# Designing a minibinder against mussel PLCG1

An arginine projects from a helix of PLCG1 from *Mytilus edulis*, offering a binder both a positive charge and a long side chain to lean against. It marks one end of a site that runs across strands and loops to a pair of phenylalanines. Here a 71-residue minibinder is altered a few positions at a time, and each design is compared with the best design so far. All structures and outcomes come from computation, and none has been measured.

Target sequence: MAAQSSVNVAQSAFVCQLCDHNKVEWKCEECGIFLCSTCKEKIHPRLKSSEKHRIVSIQDIWKNIEPWNYGKMTRVEADTLLKKYNHMGDGAFLVRESRTLTGNYILSILIKDETVHLRIHTKEESGQLKYDFNGNLFDSLDNYIEFLKHGTHIFVFGVSDKAISLTKPIPK

Starting binder: SKKEKEKRKKRLRKEIKYYRKLLKIAKYILDVFKKMRAEGDKGVTPEIIQFLRRLVNYFDNKIMNAQEMIN

Backbone model:
């Protein structure tokens, strides 16, 4: 049955391909498999030429795809991190999901040596989630972020006298 | 101190209520002006619409920040 096949494919994407039990945390680039930490340490080393294999963290793969996406993060954690990278100057930023306001994505930005937190607004249009910046709609967070990088669109009352651009994501 | 944390939460809840009222008003005014512009009113400039959007965002961010600070 097609529904059964779809379920099995989804489950194999989230469970270790060596033991079929534990959550995937790693990918071996050479084997093309996703594996848990237990199998990474105990089973994979037994494979031929395994010491030559590049095993990368799923979390690190995700960071490289969306370098600004920090997932769930508190306001205090974001403040601490942005303060650490204050030298990067105005427009240095990250995107986080609020731990207290579940489902709310927050753009956290350095402006004039301060951390500013702005809600990323969304709108559903024709069953599709859109990201809304002042009436400009985007199909993805990546497009939303690129728009803010390529124009001076961000204005914050009481913090900035001029609109600013996003610059570089805070390094992971 | 526990007393200072409760006093801060009470202040933040009042702040949220205050800005929610302002946000509703600002959104209503913005919606009215957007309709006037769509109907051809030349007195409603893009600059006025942008100012109202910034004001709505300001009130919304005050609420969001207060909500995050309560915890």

The binder meets the target with its second helix. Binder F51, R54 and Y58 lie against target F157, while R53 and N57 meet target N134. In the middle, binder D60, N61 and M64 address the strand carrying target H117, L118 and R119. Farther along, binder N65, E68 and M69 surround the helical arginine, target R75.

## Design 1: Y58->T + M64->Y

These changes are predicted to impair binding severely, and the complex cannot be modelled reliably. Binder M64 had nestled among target L101, I106, H117, L118 and R119, where a rigid tyrosine may fit less well than flexible methionine. Threonine also removes the ring that met target F157, so either change could be responsible.

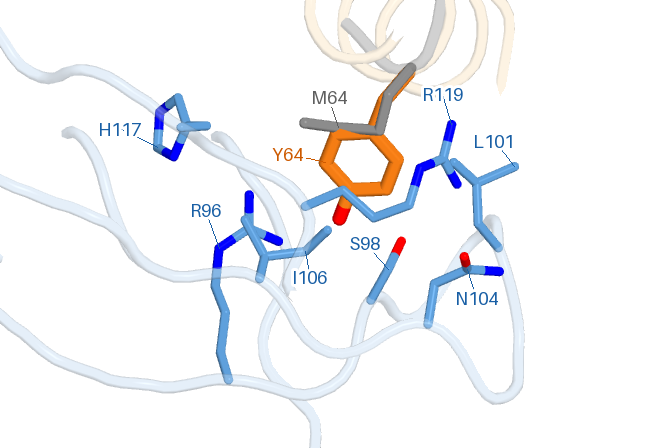
M64->Y overlaid on the earlier pose near target L101, I106 and H117, with the old side chain gray, the new one orange and target residues blue. The close-ups each come from a single predicted structure, whose polar contacts are dashed; the text counts only contacts that most of the models share.

## Design 2: N57->Y + M64->Q

This pair scores far below the starting binder and yields no dependable placement. Glutamine is about as long as methionine but brings a polar amide to largely nonpolar surroundings. Tyrosine, meanwhile, replaces the small binder side chain that hydrogen-bonded to target N134.

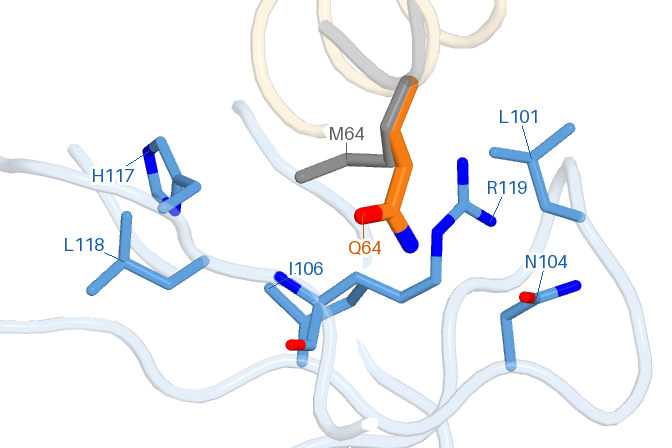
M64->Q superimposed on the earlier pose beside target L101, I106 and L118.

## Design 3: F51->M + N57->K

The combination is predicted to be highly damaging, with the binder's position left uncertain. Methionine keeps a hydrophobic group in place of the ring that touched target F157. Lysine is longer than asparagine and cannot accept a hydrogen bond, so it may be a poor partner for target N134.

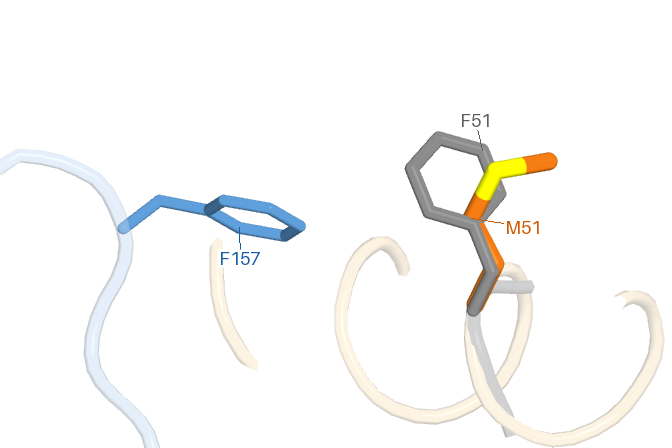
F51->M overlaid on the earlier pose next to target F157.

## Design 4: F51->A + R54->L + E68->D

Together these score far below the starting binder, and no trustworthy arrangement emerges. Binder F51 and R54 had covered the target's phenylalanines, and both replacements are shorter. So is aspartate, which may not reproduce the salt bridge from binder E68 to target R96 or its hydrogen bond to S98.

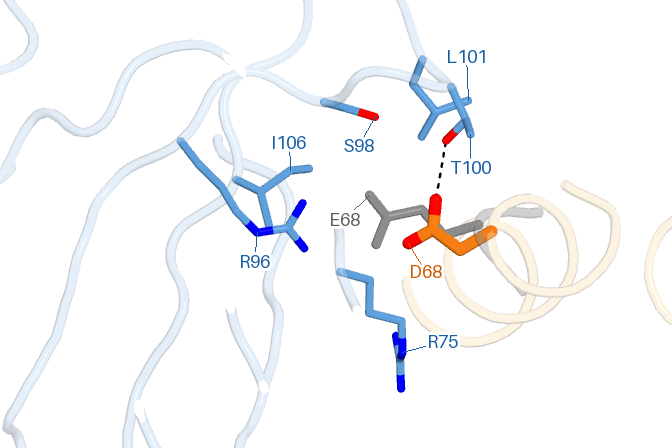
E68->D among target R75, R96 and S98.

## Design 5: Q50->L + F51->H + R54->N

All three together are predicted to be tolerated, with about the same score, and the starting binder is retained. Binder position 50 only grazes target N134 with either residue. H51 largely withdraws from target F157, while N54 still rests against F155 and F157. This edge of the interface appears to allow some variation.

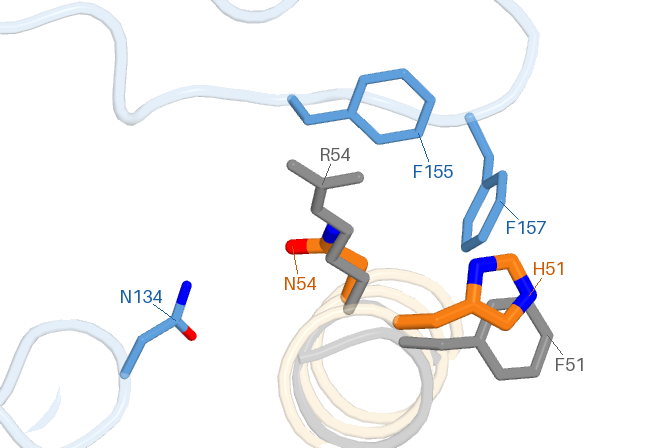
R54->N and F51->H near target F155 and F157.

## Design 6: Q50->N + N65->H + E68->Q

A steep loss of binding is predicted, and the model cannot settle on a placement. Glutamine keeps the length of binder E68 but lacks the charge that paired with target R96. Histidine replaces N65, which hydrogen-bonded to target R75. These changes seem likelier causes than the one at peripheral position 50.

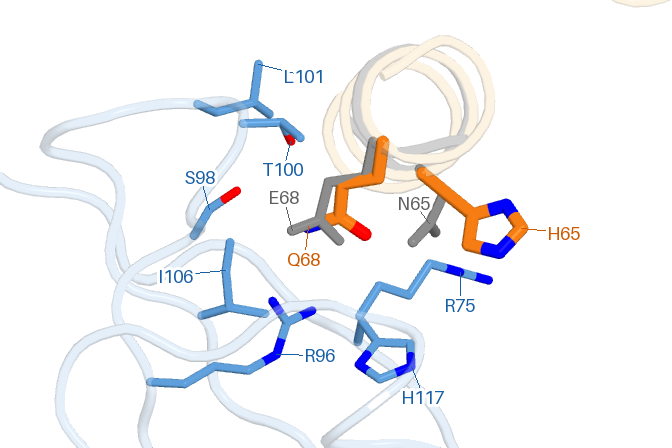
E68->Q and N65->H superimposed on the earlier pose near target R75, R96 and S98.

## Design 7: R37->H + Q50->L + M69->R

This set is predicted to improve binding and becomes the best design so far. Binder position 37, in the first helix, makes no lasting target contact, and L50 only brushes target N134. Binder R69 lies against target R75 as methionine did, despite bringing like charges together. Binder L55 gains contact with target F157, but the contacts do not clearly explain the gain.

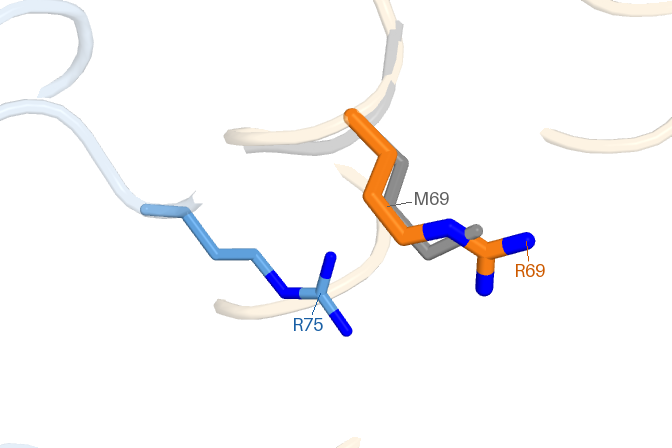
M69->R beside target R75.

## Design 8: D60->Q + E68->D

Against design 7, these changes are predicted to be very damaging, leaving no reliable model of the complex. Binder D60 had formed a salt bridge with target R119 and a hydrogen bond with H121. Neutralizing it while shortening E68 probably disturbs charge pairing at two separate places.

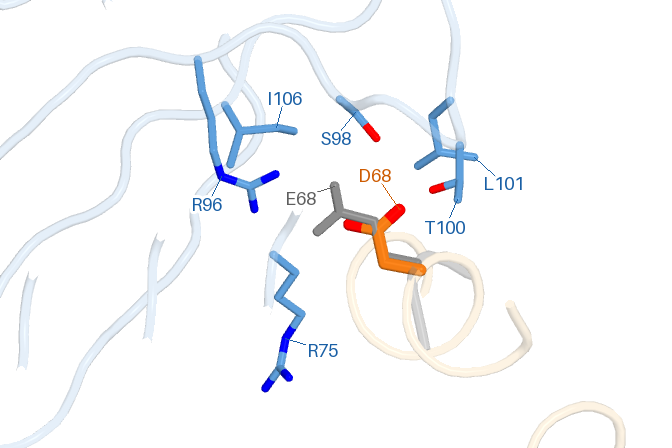
E68->D overlaid on the earlier pose near target R75, R96 and S98.

## Design 9: R53->Y + Y58->H

The pair scores above design 7, and both changes are carried forward. Binder R53 simply touched target N134, whereas Y53 hydrogen-bonds to its backbone and also lies against G135. A flat ring plausibly suits a loop where glycine leaves the backbone exposed. Binder H58 keeps the contact with target F157, although L55 loses it, and binder E68 gains a salt bridge to target R75. Neither change can be credited alone.

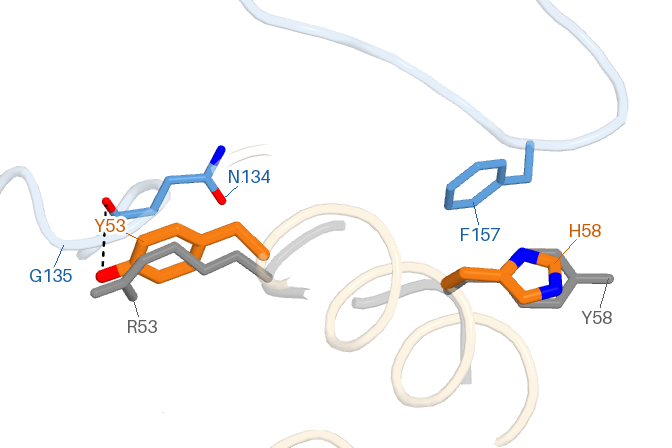
R53->Y and Y58->H with target N134, G135 and F157.

## Design 10: L50->Q + Q67->K + E68->D

These changes score far below design 9. Binder Q50 drifts out of contact, and K67 touches target L101 as glutamine did. D68 keeps the salt bridge to target R75 and hydrogen-bonds to T100, but loses R96, S98 and L101. Binder N65 also loses a hydrogen bond it had acquired to the backbone of target H117. The pattern suggests that position 68 needs glutamate's reach as well as its charge.

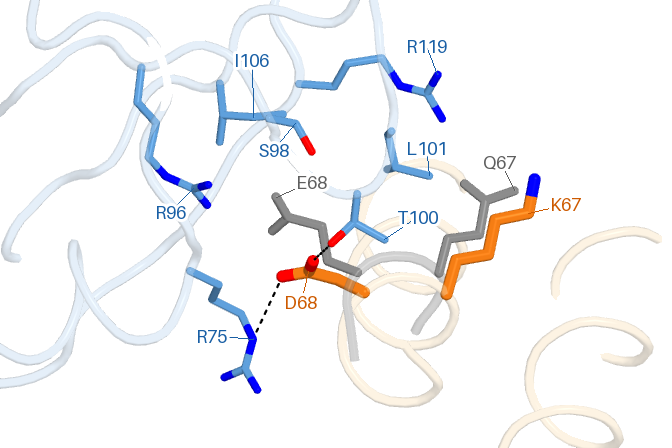
E68->D and Q67->K near target R75, R96 and L101.

## Design 11: F51->M + R69->K

Predicted binding is essentially unchanged, so design 9 stays. Binder M51 still meets target F157, and K69 lies against target R75 with the same positive charge as before. The tolerance of methionine here points to N57->K as the likelier problem in design 3, although the backgrounds differ.

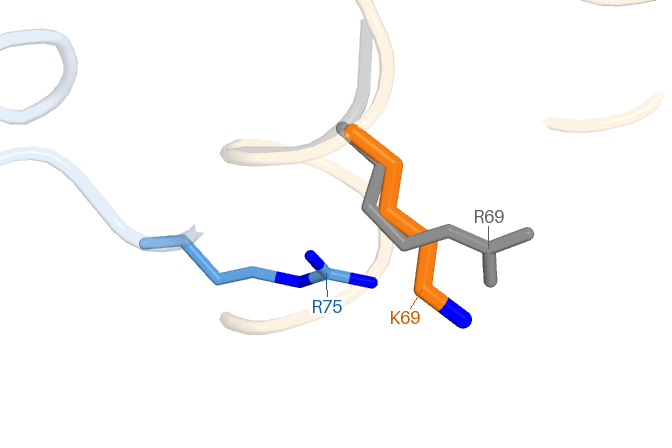
R69->K next to target R75.

## Design 12: A38->K + R54->D + H58->Y

This combination is predicted to impair binding. Binder K38 lies away from the target, D54 still touches target F155 and F157, and both Y58 and L55 meet F157. A carboxylate may be unwelcome against these rings, but the contacts alone do not account for the decline.

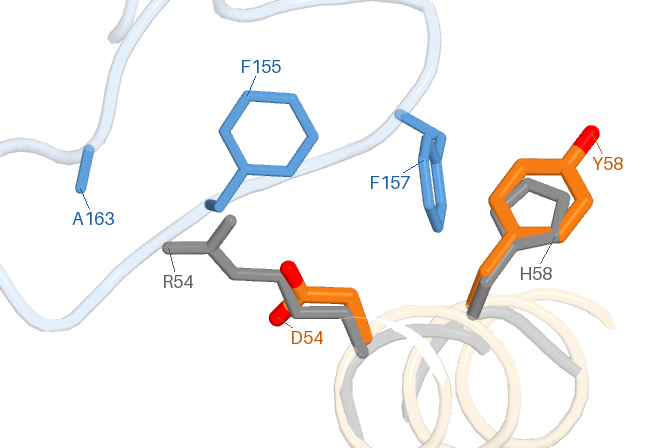
R54->D and H58->Y near target F155 and F157.

## Design 13: E6->K + R54->F

The result scores below the best design so far. Binder position 6 is off the interface, and F54 meets target F155 and F157 as arginine did. Farther along the helix, binder N65 loses its bond to the target H117 backbone and its close fit against R75, and E68 loses its salt bridge to R75. A bulky ring might shift the helix, so pairing aromatic with aromatic need not help.

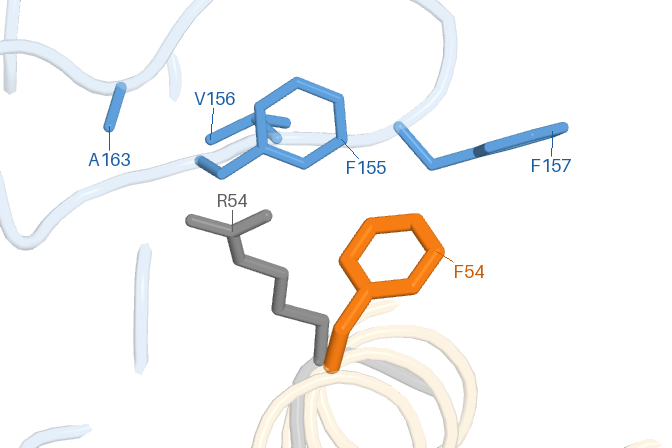
R54->F beside target F155 and F157.

## Design 14: K9->R + R69->K

This exchange of basic residues is predicted to be neutral and is not kept. Binder position 9 has no lasting target contact, and K69 again rests against target R75. Lysine and arginine appear interchangeable at 69.

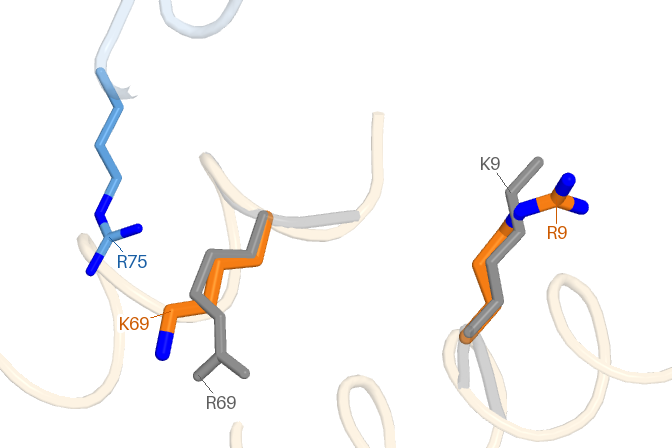
Close-up of R69->K and K9->R, with target R75 drawn.

## Design 15: R54->A + N61->H + M64->L

Binding is predicted to suffer greatly. Binder A54 keeps target F155 but no longer reaches F157. H61 trades contact with target L118 and a hydrogen bond to the R119 backbone for a bond to the H117 backbone, which binder N65 loses. Both L64 and E68 fall away from target L101. A new hydrogen bond from binder Q67 to target R119 apparently cannot make up for this loosened center.

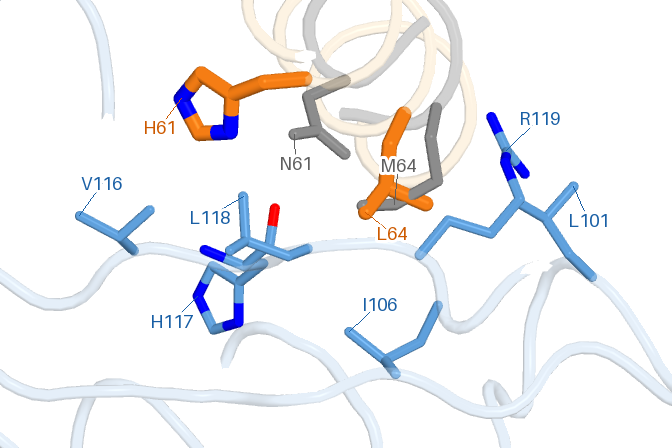
M64->L and N61->H near target L101, H117, L118 and R119.

## Design 16: L50->W + Y53->V + R69->L

These changes score far below design 9. Binder W50 only skims target N134 despite its size, and L69 keeps contact with target R75. V53 still touches N134 but loses the backbone hydrogen bond and the contact with G135, while binder N65 loses its bond to target H117. This is consistent with a useful role for tyrosine at 53, though that change is not isolated.

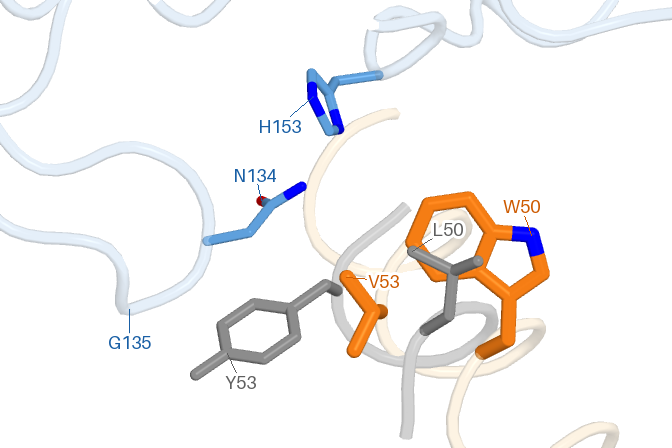
Y53->V and L50->W near target N134, G135 and H153.

## The resulting binder

Design 9 is the best overall, carrying R37->H + Q50->L + R53->Y + Y58->H + M69->R. It scores far above the starting binder, and its interface is modelled with confidence.

Final binder: SKKEKEKRKKRLRKEIKYYRKLLKIAKYILDVFKKMHAEGDKGVTPEIILFLYRLVNHFDNKIMNAQERIN

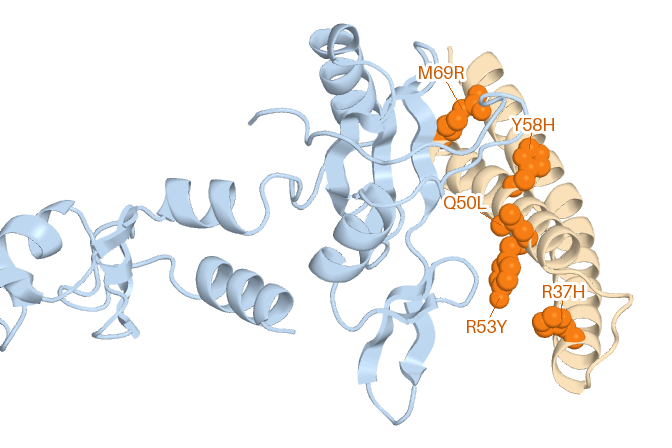
The final complex, with the target pale blue, the binder pale orange and side chains that differ from the start shown as orange spheres.

## What this target wants

Because changes always came in groups, these preferences are inferences. The predictions favor a helix with a flexible hydrophobic methionine at binder position 64, settled among target L101, I106 and L118. They favor glutamate at 68, long enough to span target R75, R96 and S98, and aspartate at 60 facing R119 and H121. Small amides at binder 57, 61 and 65 supply hydrogen bonds along the site, and tyrosine at 53 suits the target N134–G135 loop.

The edges appear more forgiving. Binder 51 accepts phenylalanine or methionine beside target F157, where histidine serves at 58. Arginine or asparagine is accommodated at 54, and arginine or lysine at 69. The predictions argue against shortening or neutralizing E68, replacing D60 or M64, enlarging the small amides, or placing aspartate or phenylalanine at 54.